The target was a surface-adhesin E family protein from Pandoraea, possibly a single domain of it. Its binding site lay along a β-strand, with parts of the neighbouring sheet and loops forming the rim.

Target sequence: MRKMMGLLLAAITSSTYAAEWIKAYEDNGVTIMVDNLSIQQSADSVTMWQRFQYKGTPSNPKISGKKVSHTVSRAMYRCADRSSATLSRVVYDSYGNVLQSGNWSIPIFSPVVPDTLGEAVLDVLCQR

Starting minibinder, 82 residues: STRRYRASPNIEVEIAPGRLKVTADGNPVTIYVAPNGTVSVDVSATPEQQEQTMPPIRKTLKKDFGMSDETVDDVLDLVRGQ

In the starting design, the binder's fifth strand paired with the target through backbone hydrogen bonds from Val39, Val41 and Val43 to target Ser101, Asn103 and Ser105, while two binder helices added further contacts. All structures and binding effects described here were computed rather than measured in a laboratory. Each trial made one substitution in the running best, which at first was the starting design.

## Trial 1: V79S

Taken alone, the V79S variant was predicted to bind about as tightly as the running best. This position in the second helix hydrogen-bonded to target Trp104 through its backbone, which serine could offer just as valine had. Val79 stayed.

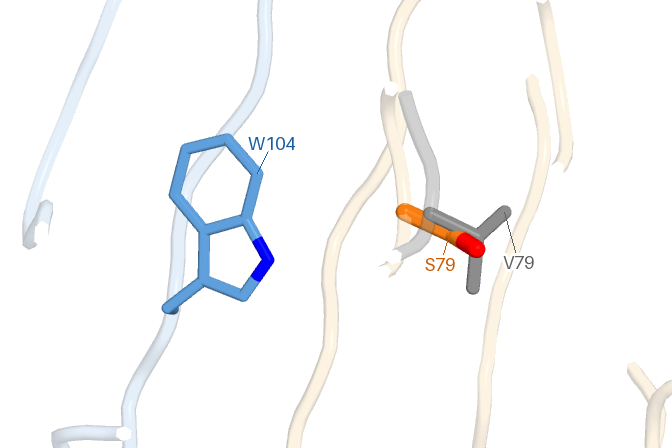
V79S beside target Trp104, with the old side chain in gray, the new in orange and the target in blue. Here and below, any dashes link polar atoms that lie close in one sampled model; a bond that most other predictions lack is treated as absent in the text.

## Trial 2: V39T

The short version for V39T: likely no change in predicted binding. Threonine shares valine's branched shape and suits β-strands, and the backbone pairing with target Ser101 survived. Binder Asp74 gained a backbone hydrogen bond to target Gln100 without evident benefit, and the substitution was dropped.

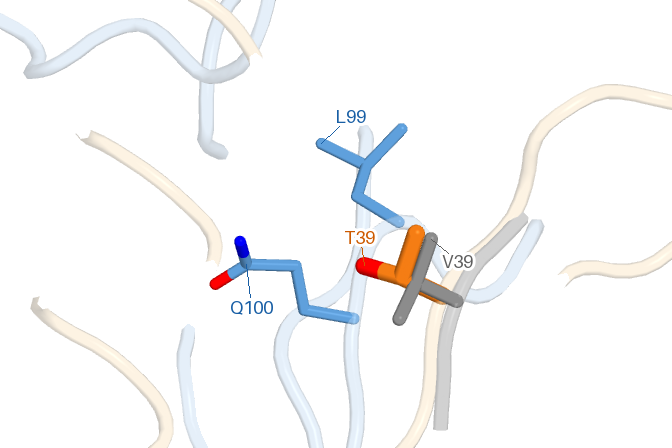
V39T with target Leu99 and Gln100.

## Trial 3: V41F

Incorporating V41F was predicted to reduce affinity sharply. Phenylalanine preserved the strand pairing and added packing against target Ser101, Gly102 and Trp104, but binder Leu78 lost its contacts with Ser101 and Trp104. The ring probably intruded on space that the leucine needed. Val41 was retained.

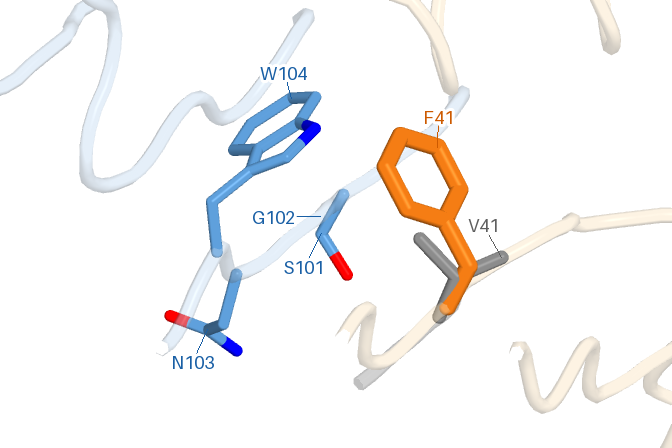
V41F with target Ser101, Gly102, Asn103 and Trp104.

## Trial 4: S40T

On its own, S40T was expected to bind as well as the running best. In the fifth strand, serine had rested against target Ser101. Threonine did the same and added a hydrogen bond, perhaps merely replacing one to water. It was not carried forward.

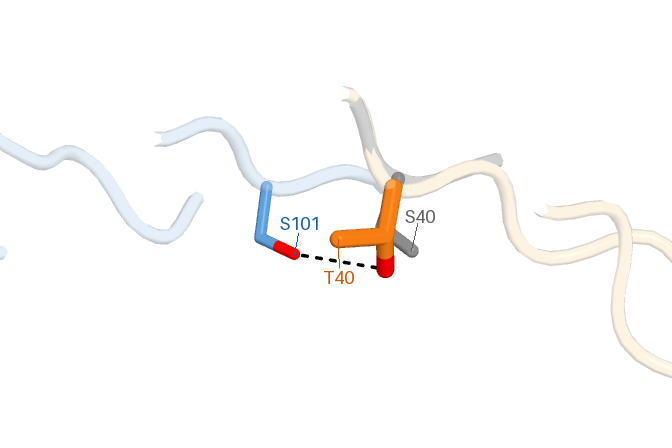
S40T beside target Ser101.

## Trial 5: L78R

In short, the prediction for L78R was far worse binding. Leucine had reached from the second helix to lie against target Gln100, Ser101 and Trp104. With arginine, the binder could not be placed reliably on the target, suggesting that a long, charged side chain was a poor replacement for this nonpolar packing. Leu78 stayed.

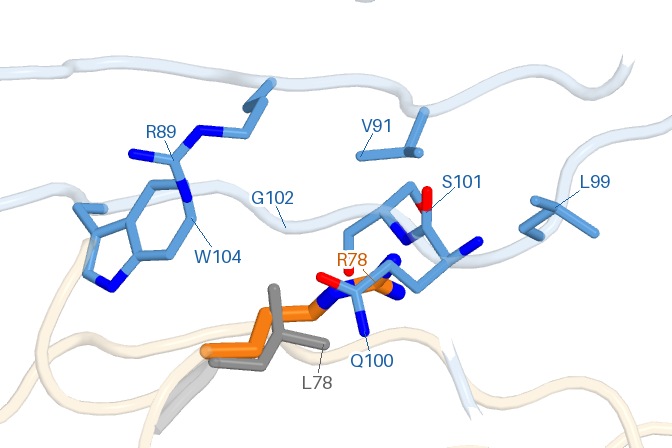
L78R laid onto the earlier design's pose, near target residues including Arg89, Gln100, Ser101 and Trp104.

## Trial 6: S68D

Introducing S68D was not expected to alter affinity. Neither serine nor aspartate made lasting contact with the target from this loop, so the new charge presumably had no partner there. The running best was unchanged.

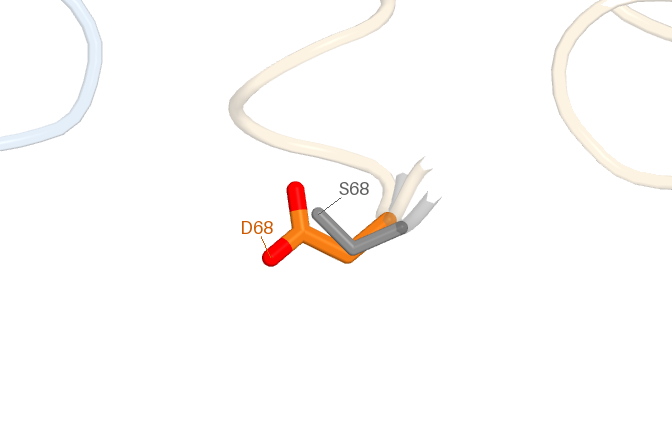
S68D, with no target residue close enough to be drawn.

## Trial 7: V41A

By itself, V41A was modelled as binding about as tightly as the running best. Alanine maintained the backbone hydrogen bonds to target Ser101 and Asn103. Shrinking this side chain was thus tolerated where enlarging it had been costly, as though the position served mainly through its backbone. Valine remained.

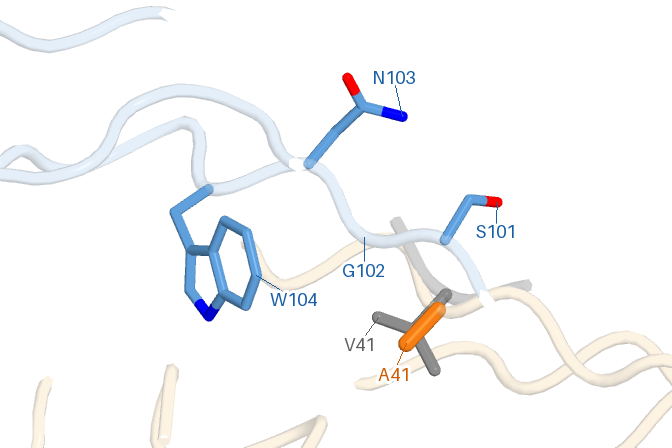
V41A alongside target Ser101 through Trp104.

## Trial 8: P47K

The short version for P47K: better predicted binding. Proline in the first helix had packed against target Ile108, and lysine did too. Its flexible hydrocarbon stem may have suited the isoleucine, or removing proline may have eased the helix, but the contacts did not settle the reason. This variant became the running best.

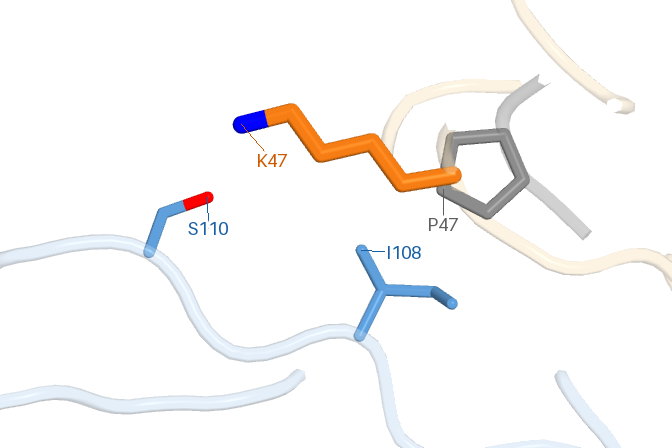
P47K with target Ile108 and Ser110.

## Trial 9: D42N

Incorporating D42N left the computed affinity about the same. Aspartate in the fifth strand had only grazed target Asn103 and Ser105, and asparagine grazed Asn103 alone. The negative charge apparently mattered little, and Asp42 was kept.

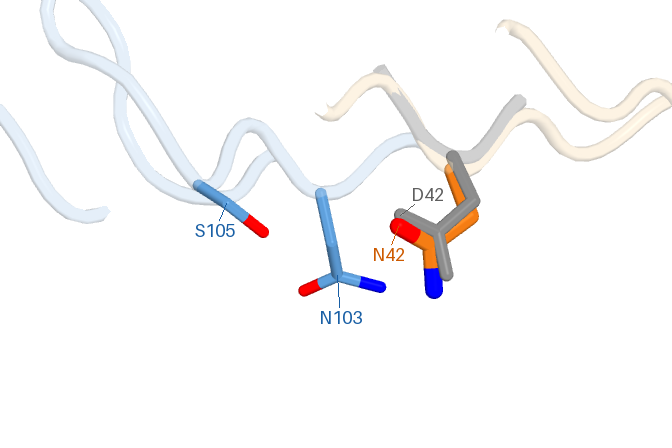
D42N with target Asn103 and Ser105.

## Trial 10: E70D

Taken alone, E70D was predicted to match the running best. Glutamate in the second helix had brushed target Gly65, whereas the shorter aspartate made no consistent contact. That faint touch seemed dispensable, but with nothing gained, Glu70 stayed.

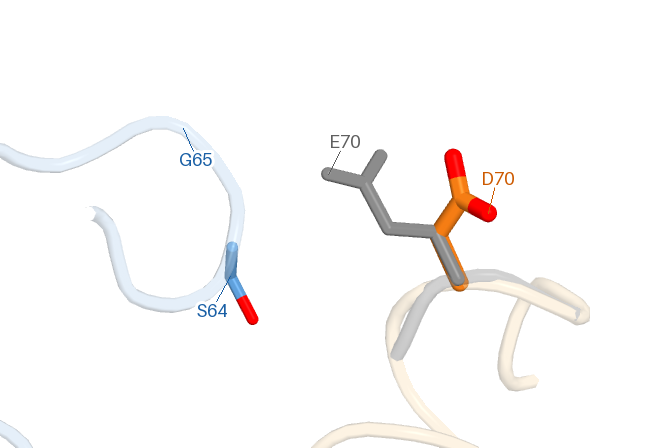
E70D near target Ser64 and Gly65.

## Trial 11: V79W

For V79W, the forecast was much weaker binding. Tryptophan packed against target Trp104, but valine's backbone hydrogen bond to that residue disappeared, as did the one from binder Gly81 to target Arg89. Since serine had been tolerated here, the likely problem was bulk displacing the end of the second helix. The substitution was discarded.

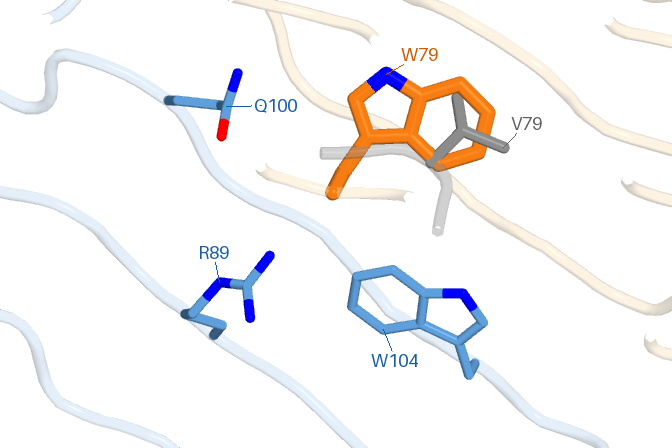
V79W with target Arg89, Gln100 and Trp104, the old binder laid onto the new pose.

## Trial 12: G81Y

Adding G81Y was predicted to leave affinity unchanged. Glycine in the terminal loop had hydrogen-bonded through its backbone to target Thr86 and Arg89. Tyrosine lay against both and against target Trp104, with a hydrogen bond to Arg89. Binder Gln82 also gained packing against Thr86 and Trp104 and a hydrogen bond to the Thr86 backbone. Why these extra contacts brought no advantage was unclear, and Gly81 remained.

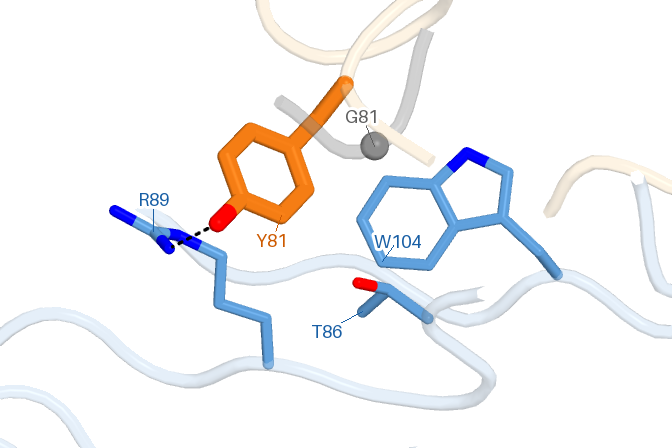
G81Y with target Thr86, Arg89 and Trp104.

## Trial 13: V41W

On its own, V41W was expected to bind far less tightly than the running best. The strand pairing held, and tryptophan pressed against target Gln100, Ser101, Gly102 and Trp104. However, binder Leu78 again lost contact with Ser101 and Trp104, and binder Gly81 lost its hydrogen bond to target Arg89. Like phenylalanine, the large ring seemed to gain contacts at its neighbours' expense. It was rejected.

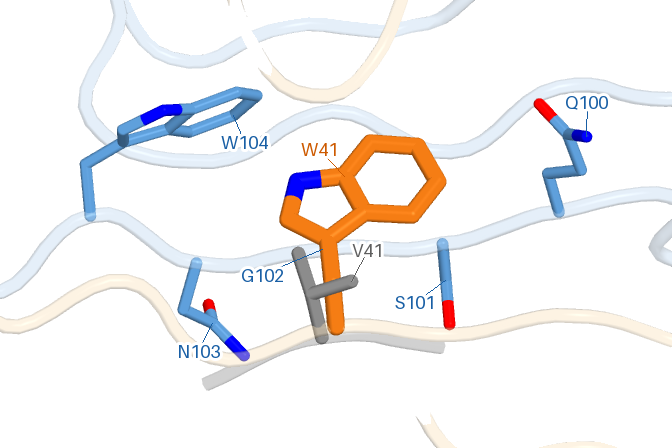
V41W alongside target Gln100 through Trp104.

## Trial 14: L78R

The short version for L78R, now tried with Lys47 present: much worse predicted binding. Leucine's packing against target Gln100, Ser101 and Trp104 once more gave way to a complex too uncertain to interpret. The repeat supported a need for nonpolar packing here, and Leu78 was retained.

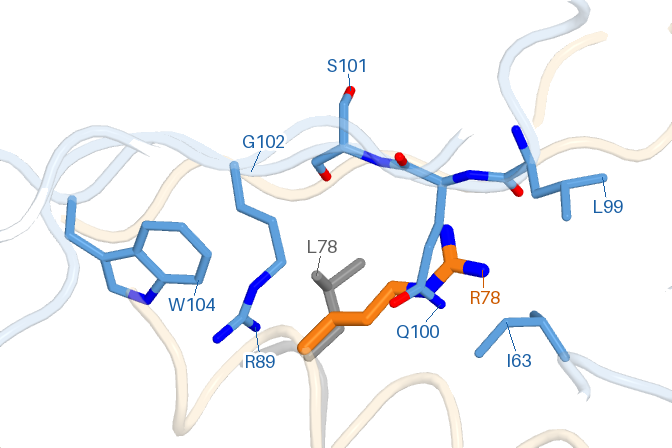
L78R laid onto the earlier design's pose, near target residues including Ile63, Gln100, Ser101 and Trp104.

## Trial 15: Q50A

Incorporating Q50A was predicted to boost affinity. Glutamine in the first helix had lightly touched target Trp104 and Ile108, while alanine only skimmed Ile108. No new contact explained the gain, although alanine favors helices, and removing a polar amide beside hydrophobic residues may have helped. Q50A joined P47K in the running best.

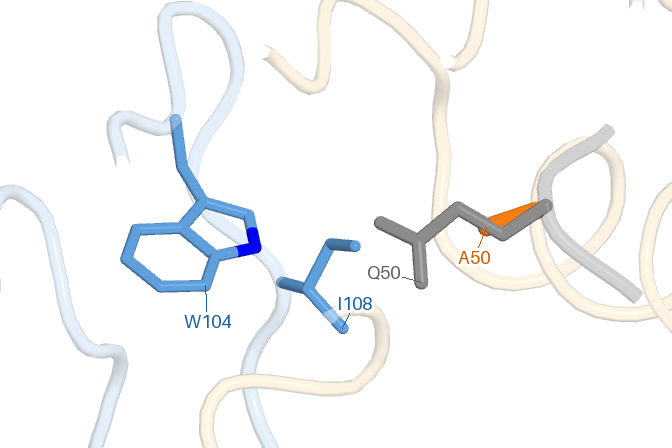
Q50A with target Trp104 and Ile108.

## Trial 16: Q82N

By itself, Q82N was computed to bind about as tightly as the running best. The binder's last residue hydrogen-bonded to target Arg89 through its backbone in both versions, which probably made the shorter side chain immaterial. Gln82 stayed.

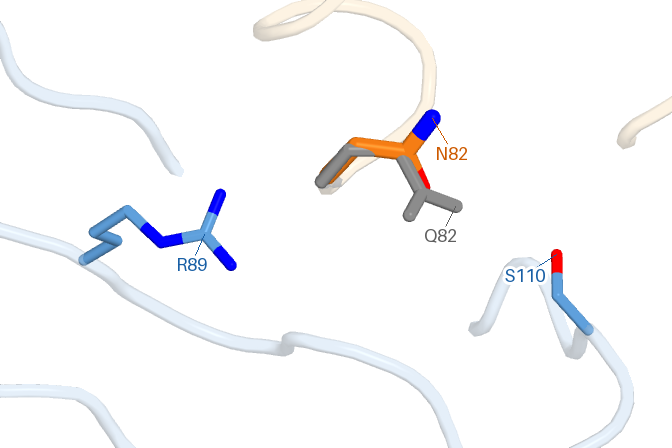
Q82N with target Arg89 and Ser110.

## Trial 17: A50M

In brief, A50M brought no predicted change. Methionine turned alanine's glancing touch on target Ile108 into fuller packing. Their similar performance suggested that losing glutamine had mattered more than the size of its nonpolar replacement. Ala50 was kept.

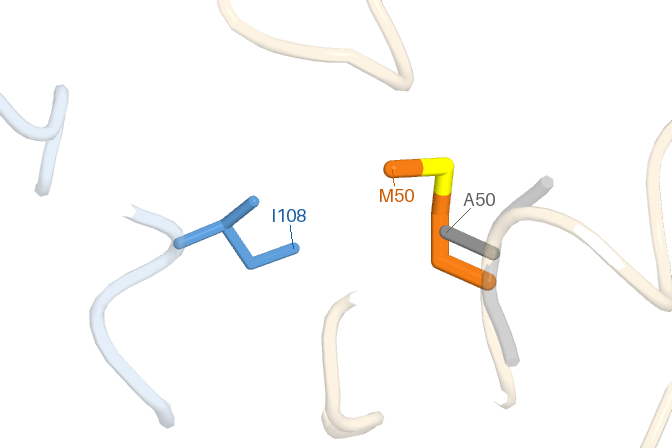
A50M beside target Ile108.

## Trial 18: S40V

Introducing S40V was not expected to shift affinity. Valine made only slight contact with target Ser101, where serine had packed, and binder Thr38 lost its packing against target Leu99. Together with S40T, this suggested that the strand depended little on this side chain. The substitution was not adopted.

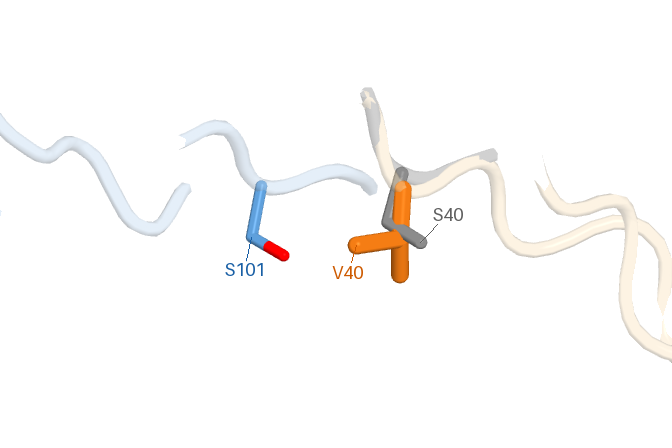
S40V beside target Ser101.

## The resulting design

The overall best carried P47K and Q50A. It was predicted to bind far better than the starting design, with a confidently modelled interface.

Final sequence: STRRYRASPNIEVEIAPGRLKVTADGNPVTIYVAPNGTVSVDVSATKEQAEQTMPPIRKTLKKDFGMSDETVDDVLDLVRGQ

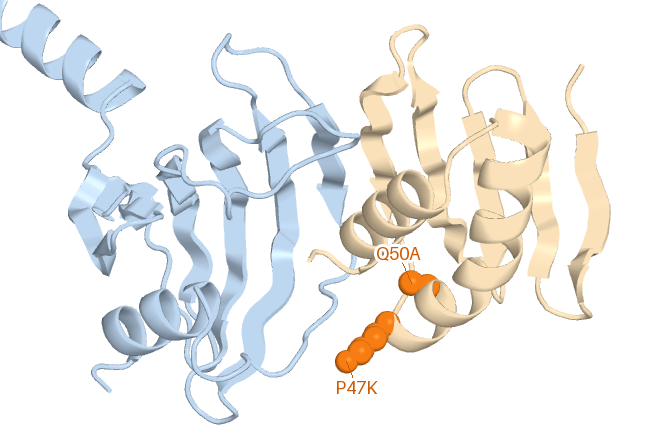
The whole final complex, with the target in pale blue, the binder in pale orange and the P47K and Q50A side chains as orange spheres.

## What the target favored

The predictions favored an interface built on backbone pairing between binder positions 39, 41 and 43 and target Ser101, Asn103 and Ser105. Valine served at all three, with threonine tolerated at 39 and alanine at 41. Beside that strand, they favored the nonpolar binder Leu78 against target Gln100, Ser101 and Trp104, although arginine was the only alternative tried. A small residue at binder position 79 preserved the backbone hydrogen bonds from the binder's tail to target Trp104 and Arg89.

The gains came from the binder's first helix, facing target Ile108. There the predictions preferred lysine to proline at 47, and in the final complex Lys47 also hydrogen-bonded to the backbone of target Phe109. At binder position 50, they favored nonpolar alanine or methionine.

The substitutions to avoid were large aromatic rings at binder position 41, tryptophan at 79 and arginine at 78. Added contacts alone were a poor guide to predicted affinity, especially when they came at the cost of Leu78's packing or the tail's backbone hydrogen bonds.